# Minibinder variants against an EndoU-like nuclease domain

The target is the Phage-Barnase-EndoU-ColicinE5/D-RelE like nuclease 2 domain-containing protein from Enterobacteriaceae.

Target sequence: MHILRDKLSHIVEKRVDARERYVKFALDTLVNPYEIWETMYDDGMVRYIFIGTYKQKQQMLVVVAPWDGKVLWNFMHTEAKGLNKHRRGSLLYSR

Starting binder: SDLKKKFNKLKGEADKLYDELIAAADSSSDSSFTPADSDDDDDDAIEFTATSSTDEVGILFSKLINAFGKLAILKIELVIKGRA

The predicted pose of the binder on its target:
């Protein structure tokens, strides 16, 4: 959990409206995902990867660790490489 | 189904929490922000958990993060059940 505070500050401290915008994208991605992946990380634990796609090459990634209740997200734009490293394992759902 | 109904109820609660978060953010802060660190390219996934906070915005954000975890689990169940 320690790295979460630094990453959270990085995302949510840019601007107040930017923080709310990221949260809305994350919520929308959970409700209406483009894809959901089931993947095993190097620690041998399964995670679910929710991917949302938006206008202007913007993408939202939400990682869920169901055994721990952790939810991580990262908002990305124009960087397909960041998305590709998370699109691994088994595809559970696609639009 | 009961799962879909439960999912929709929790989504409604998350939508309400989001609206409250926006309202609280608007009323509590009106200063111009200059980001201290603005170069946010391709970072690792960001992990959010409920954290204690003394202000209204932080409390609402923590509640919303908790709702996200529950929604994610329900969505996964709906997707798996829908494949049957």
């Amino acid at each position: 959990m320690h790295i979460l505070r630094d990453k959270l500050s990085h995302i949510v401290e840019k601007r107040v409206d930017a923080r709310e915008r990221y949260v809305k994208f994350a919520l929308d991605t959970l409700v209406n995902p483009y894809e959901i992946w089931e993947t095993m990380y190097d620690d041998g634990m399964v995670r679910y990867i929710f991917i949302g796609t938006y206008k202007q090459k913007q993408q939202m990634l939400v990682v869920v660790a169901p055994w721990d209740g952790k939810v991580l997200w990262n908002f990305m734009h124009t960087e397909a490489k960041g998305l590709n490293k998370h699109r691994r394992g088994s595809l559970l759902y696609s639009r | 189904s009961d799962l879909k109904k439960k999912f929709n109820k929790l989504k409604g609660e998350a939508d309400k929490l989001y609206d409250e978060l926006i309202a609280a953010a608007d009323s509590s802060s009106d200063s111009s922000f200059t980001p201290a660190d603005s170069d946010d390219d391709d970072d690792d996934a960001i992990e959010f958990t409920a954290t204690s906070s003394t202000d209204e915005v932080g409390i609402l954000f923590s509640k919303l993060i908790n709702a996200f975890g529950k929604l994610a689990i329900l969505k996964i169940e709906l997707v798996i059940k829908g494949r049957a």

All structures and outcomes described here were computed, and none was measured.

## The first helix, loop and strand

Trial 1 made the swaps F7V+F33I+D37E+V57M in the starting binder. Phe7 had packed on target Val31 and Phe33 on target Val16, while Val57 grazed target Arg19 and Asp37 had no steady partner. The variant was predicted to bind much more weakly and was dropped. The binder shifted, and none of the new residues held a contact. Losing both aromatic rings may have loosened its grip.

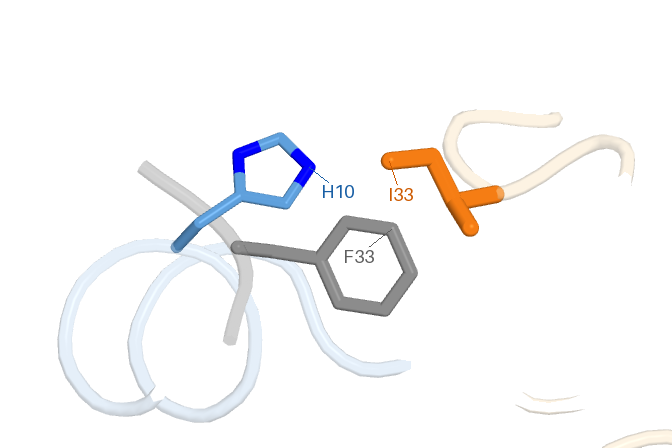
F33I near target His10, with the old binder laid onto the new pose, the old side chain gray, the new one orange and target residues blue. Only one of the repeated predictions is pictured each time, with dashes for its possible hydrogen bonds; some don't hold up in repeat predictions, and the text doesn't count them.

Trial 2 applied D26R+S32I to the starting binder, at positions with no steady target contact. The calculation favored it, and it became the current lead. Arg26 stayed free and Ile32 only brushed target Arg19, while the salt bridge from binder Glu47 to target Lys70 disappeared. These contacts did not explain the gain.

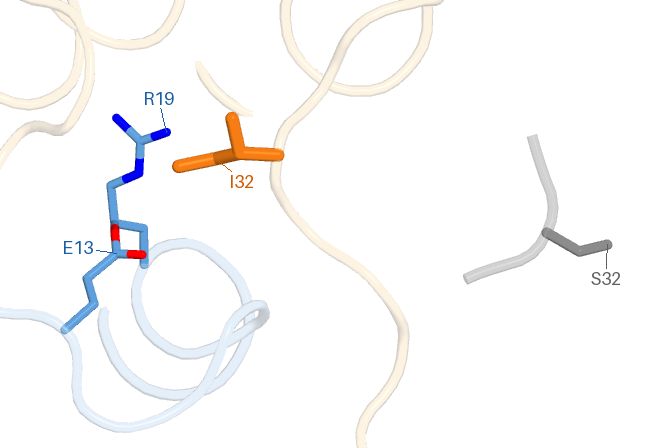
S32I with target Glu13 and Arg19, the old binder laid onto the new pose.

In trial 3, F33Y+F48V replaced rings that packed on target Arg19 and Trp73, respectively. Predicted binding was about the same, so the current lead stood. Tyr33 had no steady contact, but Val48 found target Leu8 and Ile11, a hydrophobic patch that may have offset the losses.

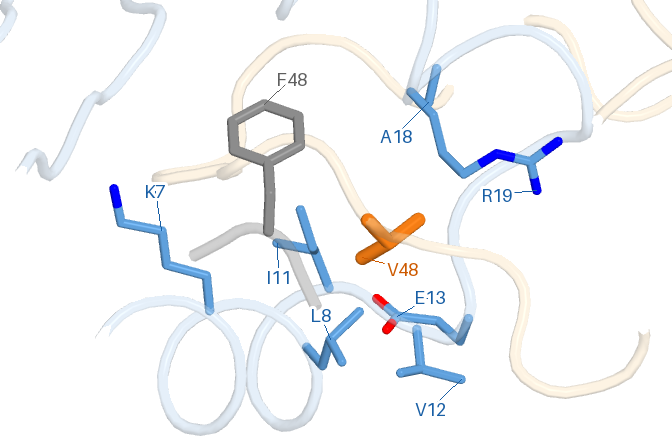
F48V among target residues including Leu8, Ile11 and Arg19.

Trial 4 combined Y18D+D41W+F48L+I76L. Tyr18 had rested on target Val23 and Lys24, Phe48 on target Trp73, and Ile76 on target Tyr48 and Phe50; Asp41 had been free. This set was strongly disfavored by the calculation. Both leucines kept their partners, Trp41 found new packing, and Asp18 formed a salt bridge with target Lys24. However, Asp18 left target Val23, and binder Ile65 and Phe68 came off target Trp73. The additions apparently could not replace that hydrophobic packing.

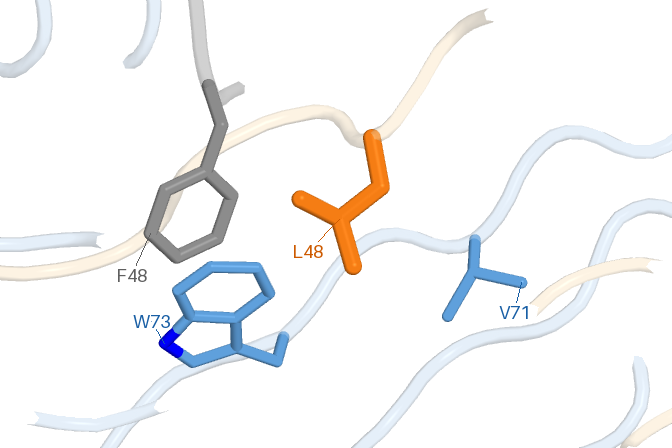
F48L with target Val71 and Trp73, the old binder laid onto the new pose.

Trial 5, I32L+D39R, changed a binder residue that skimmed target Arg19 and another with no steady contact. The calculation showed no clear preference, and neither swap was kept. Leu32 packed on target Glu20 and Arg39 remained unengaged, suggesting some tolerance in this part of the loop.

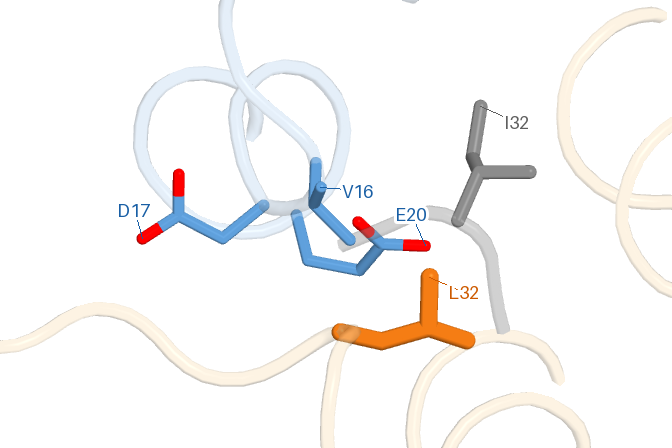
I32L with target Val16, Asp17 and Glu20, the old binder laid onto the new pose.

## The second helix and neighboring strand

Trial 6 introduced D43S+K75M. Asp43 had lightly touched target Asn74 and Met76. Lys75 had packed on target Pro33 and Phe50 and hydrogen-bonded to the backbone of target Val31. Weaker binding was predicted. Ser43 lost contact, and Met75 preserved the packing but, lacking an amino group, not the hydrogen bond. That bond was a plausible cause, although the swaps were not separated.

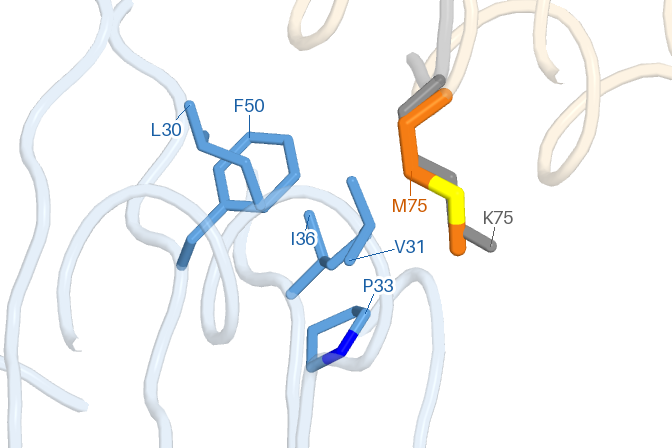
K75M with target Leu30, Val31, Pro33, Ile36 and Phe50.

Trial 7 comprised D43E+I46V+L64V+F68E. The first three positions had touched the target only lightly, whereas Phe68 lay against target Val23, Ala26, Leu27, Leu30 and Trp73. The calculation disfavored the variant, which adopted a different pose. Glu68 retained only target Leu27 and Leu30, Val64 also met Leu27, and Val46 lost contact. A carboxylate probably suited this nonpolar surface poorly compared with a broad ring.

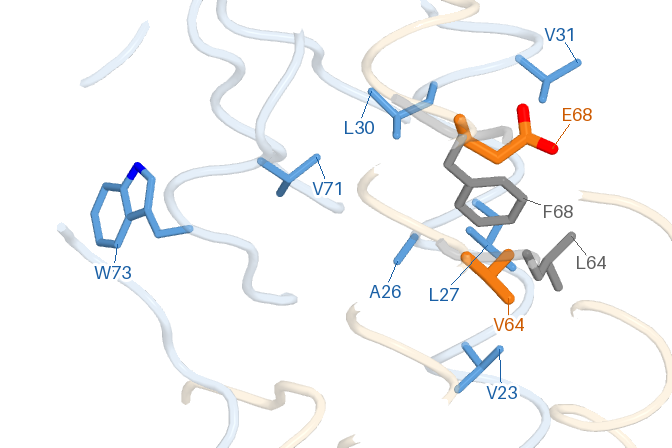
F68E and L64V with target residues including Val23, Leu27, Leu30 and Trp73.

Trial 8, D40G+E47M, altered the unengaged Asp40 and Glu47, which packed on target Leu72. Predicted binding was essentially unchanged, and the current lead was retained. Gly40 stayed free and Met47 packed on the same leucine, so that contact seemed not to need a charge.

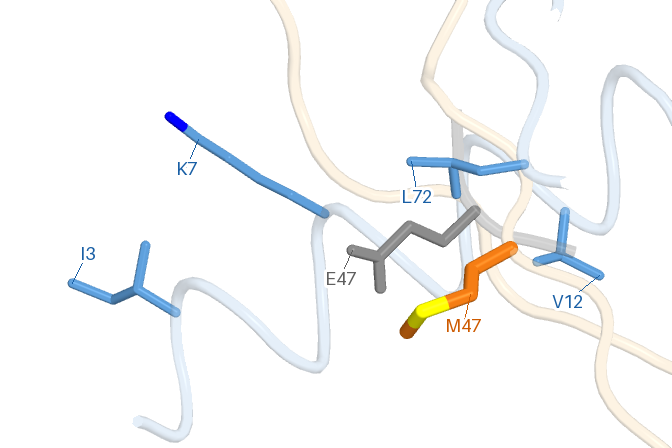
E47M with target Ile3, Lys7, Val12 and Leu72.

Trial 9 brought together F33Y+E47R+L64V+A72L. Phe33 had packed on target Arg19, Glu47 on target Leu72, and Ala72 on target Phe50 and Val64; Leu64 had grazed target Val23. The combination was heavily disfavored by the calculation. No reliable pose emerged, so new contacts could not be assigned. Leucine may have crowded the space that alanine filled, but any of the swaps could have contributed.

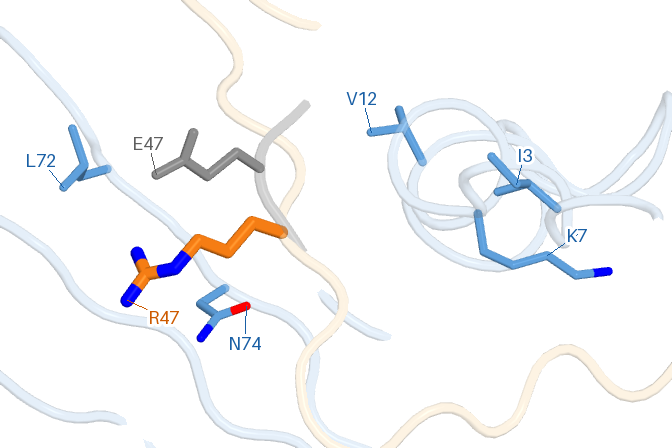
E47R with target Ile3, Lys7, Val12, Leu72 and Asn74.

## The helical contacts and flanking loops

In trial 10, the swaps were K11V+A36N+I46V+A50M. Lys11 had packed on target Val31, Ala36 had brushed target Arg15, Ile46 had brushed target Tyr22, Leu72 and Trp73, and Ala50 had been free. The variant was predicted to bind about as tightly as the current lead and was not kept. Val11 still packed on target Val31 and Val46 settled on target Tyr22, while Asn36 and Met50 made no steady contact. Valine apparently supplied enough nonpolar surface at both sites.

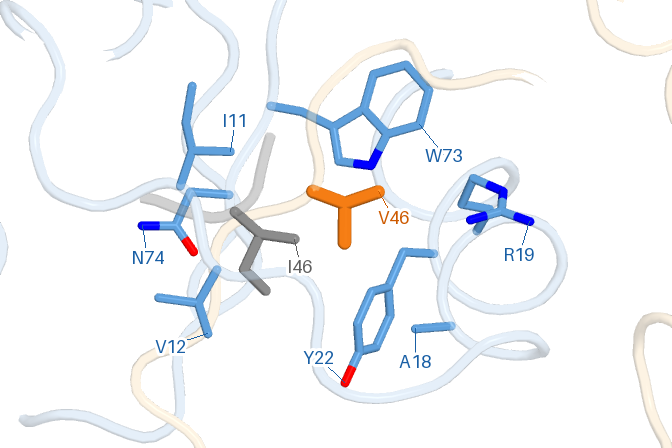
I46V among target residues including Arg19, Tyr22 and Trp73.

Trial 11 paired F7M+D41L, replacing the binder ring on target Val31 and an aspartate with no steady partner. The pair was predicted to bind more weakly. Met7 still reached target Val31 and Leu41 made no contact, so the contacts offered no clear explanation.

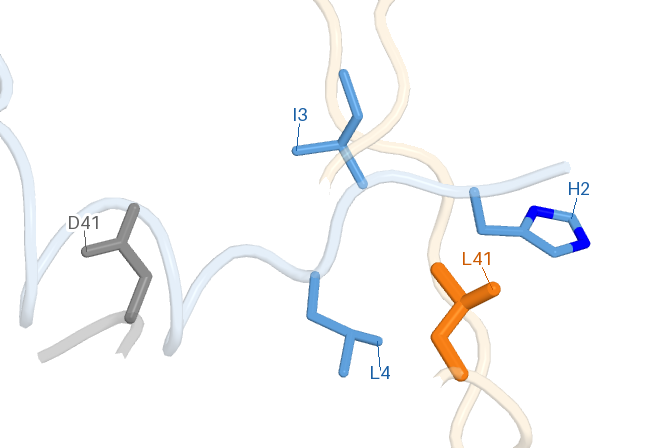
D41L near target His2, Ile3 and Leu4, the old binder laid onto the new pose.

Trial 12 tested K11A+D39E+I73M+V79F. Lys11 had packed on target Val31, Ile73 on target Pro66, and Val79 on target Leu92 and Tyr93; Asp39 had been free. The calculation preferred the current lead. Met73 kept its partner, but Ala11 hardly reached target Val31, Phe79 lost target Leu92, and binder Phe68 lost target Ala26. Thinner packing at several sites may have added up.

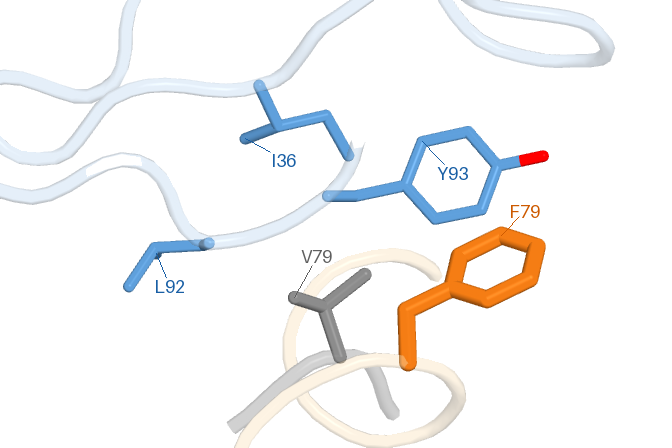
V79F with target Ile36, Leu92 and Tyr93.

Trial 13 made Y18F+D42N, where Tyr18 had covered target Val23 and Lys24 and Asp42 had been unengaged. Predicted binding weakened. Phe18 kept both partners and Asn42 just touched target Asn74. The tyrosine hydroxyl may have suited the charged surroundings, but no lost hydrogen bond accounted for the result.

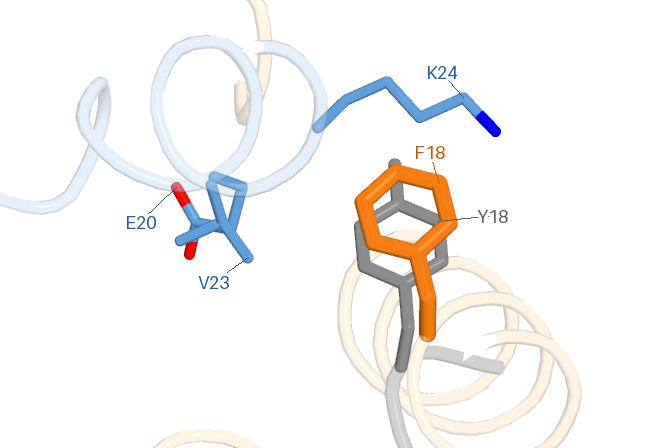
Y18F with target Glu20, Val23 and Lys24.

Trial 14 consisted of D15Y+I22V+D43R+I76V. Asp15 had skimmed target Lys24 and Leu27, and Asp43 target Asn74 and Met76. Ile22 had packed on target Glu20, and Ile76 on target Tyr48 and Phe50. This variant was predicted to bind more tightly and became the current lead. Tyr15 spread across target Lys24, Leu27 and Val31 and hydrogen-bonded to target Asp28. Val76 kept its partners, while Val22 and Arg43 made only slight contact. Tyrosine, offering a ring for packing and a hydroxyl for the carboxylate, was the likeliest contributor, though it was not tested alone.

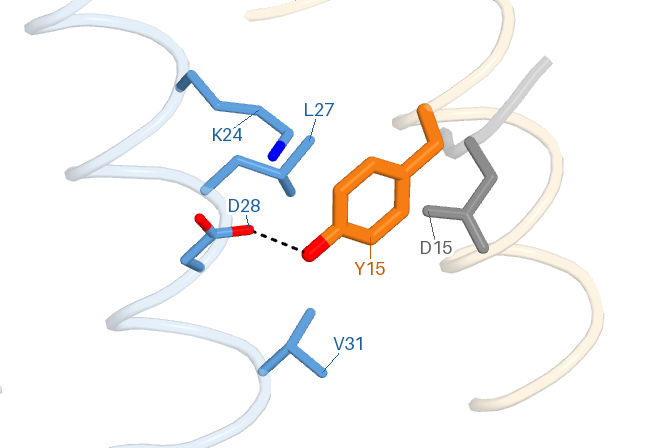
D15Y with target Lys24, Leu27, Asp28 and Val31.

## The long loop and its surroundings

Trial 15 applied F7M+F33E+A45M+L71F to this new lead. Phe7 had packed on target Val31, and Leu71 had grazed target Leu27. Phe33 had packed on target Arg15 and Arg19, and Ala45 on target Asn74, with backbone hydrogen bonds to Arg19 and Asn74, respectively. Much weaker binding was predicted. Met7 and Glu33 had no steady contacts, and Met45 lost the hydrogen bond while packing on target Asn74 and Met76. Phe71 gained target Leu30 and Val31, evidently too little to compensate.

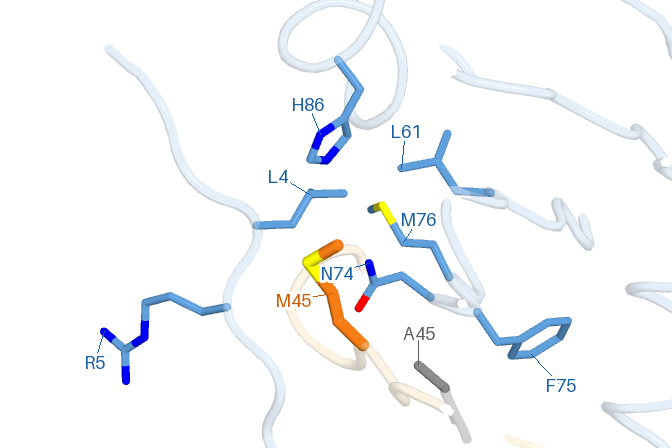
A45M among target residues including Asn74 and Met76, the old binder laid onto the new pose.

Trial 16, A14S+D42N, changed an alanine on target Leu27 and a free aspartate. The calculation neither favored nor disfavored it, and the current lead stayed. Ser14 kept the contact and Asn42 made none, although binder Ile46 came off target Trp73. The tolerance of D42N here hinted that Y18F had caused the decline in trial 13, albeit on a different background.

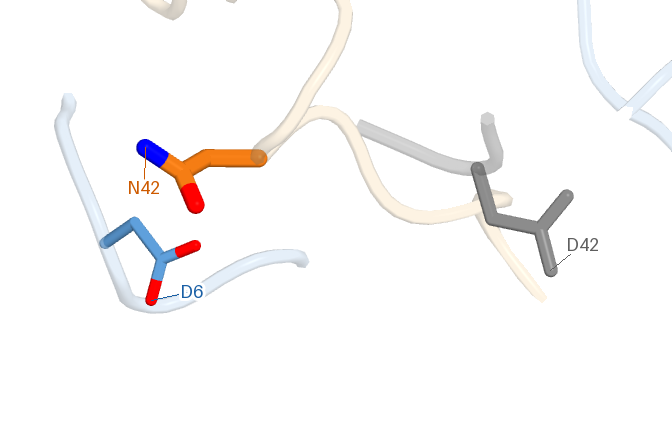
D42N near target Asp6, the old binder laid onto the new pose.

Trial 17 was D41E+A45T. Asp41 had formed a salt bridge with target Lys85, and Ala45 had packed and hydrogen-bonded at target Asn74. Predicted binding barely moved, and the swaps were not adopted. The salt bridge and hydrogen bond both disappeared, with Thr45 only brushing target Trp73 and Asn74. These loop interactions therefore seemed dispensable.

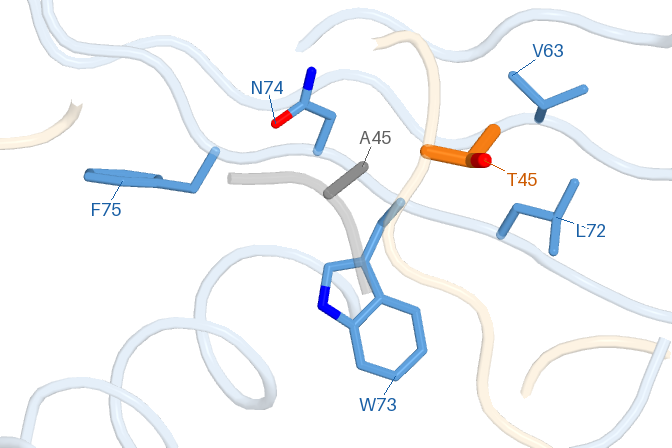
A45T with target Val63, Leu72, Trp73, Asn74 and Phe75.

## The complete interface

The best design came from trial 14 and carried D15Y+I22V+D26R+S32I+D43R+I76V. It was predicted to bind much more tightly than the starting binder, with a confidently modelled interface.

Final binder: SDLKKKFNKLKGEAYKLYDELVAAARSSSDSIFTPADSDDDDRDAIEFTATSSTDEVGILFSKLINAFGKLAILKVELVIKGRA

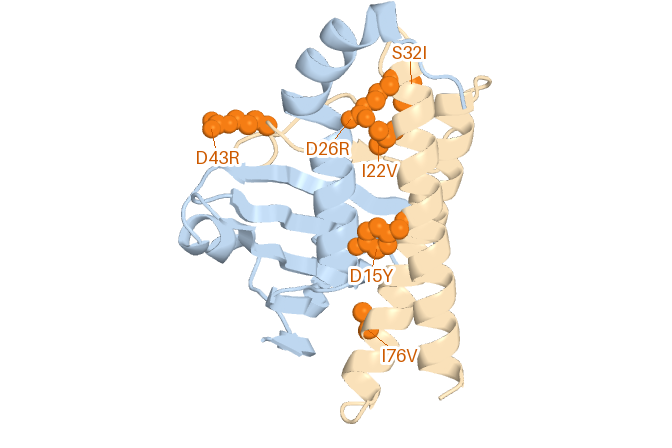
The final complex, with the target pale blue, the binder pale orange and side chains that differ from the start as orange spheres.

The predictions favored broad nonpolar coverage of the target from Val23 to Val31 and around Trp73. Binder Phe68 spanned both regions, supported by Phe61, Leu64 and Ile65. Along the binder's first helix, the preferred arrangement had Phe7 on target Val31, Tyr18 on target Val23 and Lys24, and Tyr15 between them with its hydroxyl on target Asp28.

Near target Phe50, the favored binder had a small Ala72, an aliphatic Val76, and Lys75 to combine packing with a backbone hydrogen bond; Val79 covered target Leu92 and Tyr93. Binder Ile46 and Phe48 paired through their backbones with target Trp73 and Val71, and this strand tolerated some hydrophobic swaps.

The calculations disfavored combinations that put acids at binder positions 18, 33 or 68, removed Phe7 or Lys75, or enlarged Ala72 or Val79, although none of these swaps was isolated. Extra contacts in the acidic loop brought no evident predicted benefit when packing elsewhere was lost.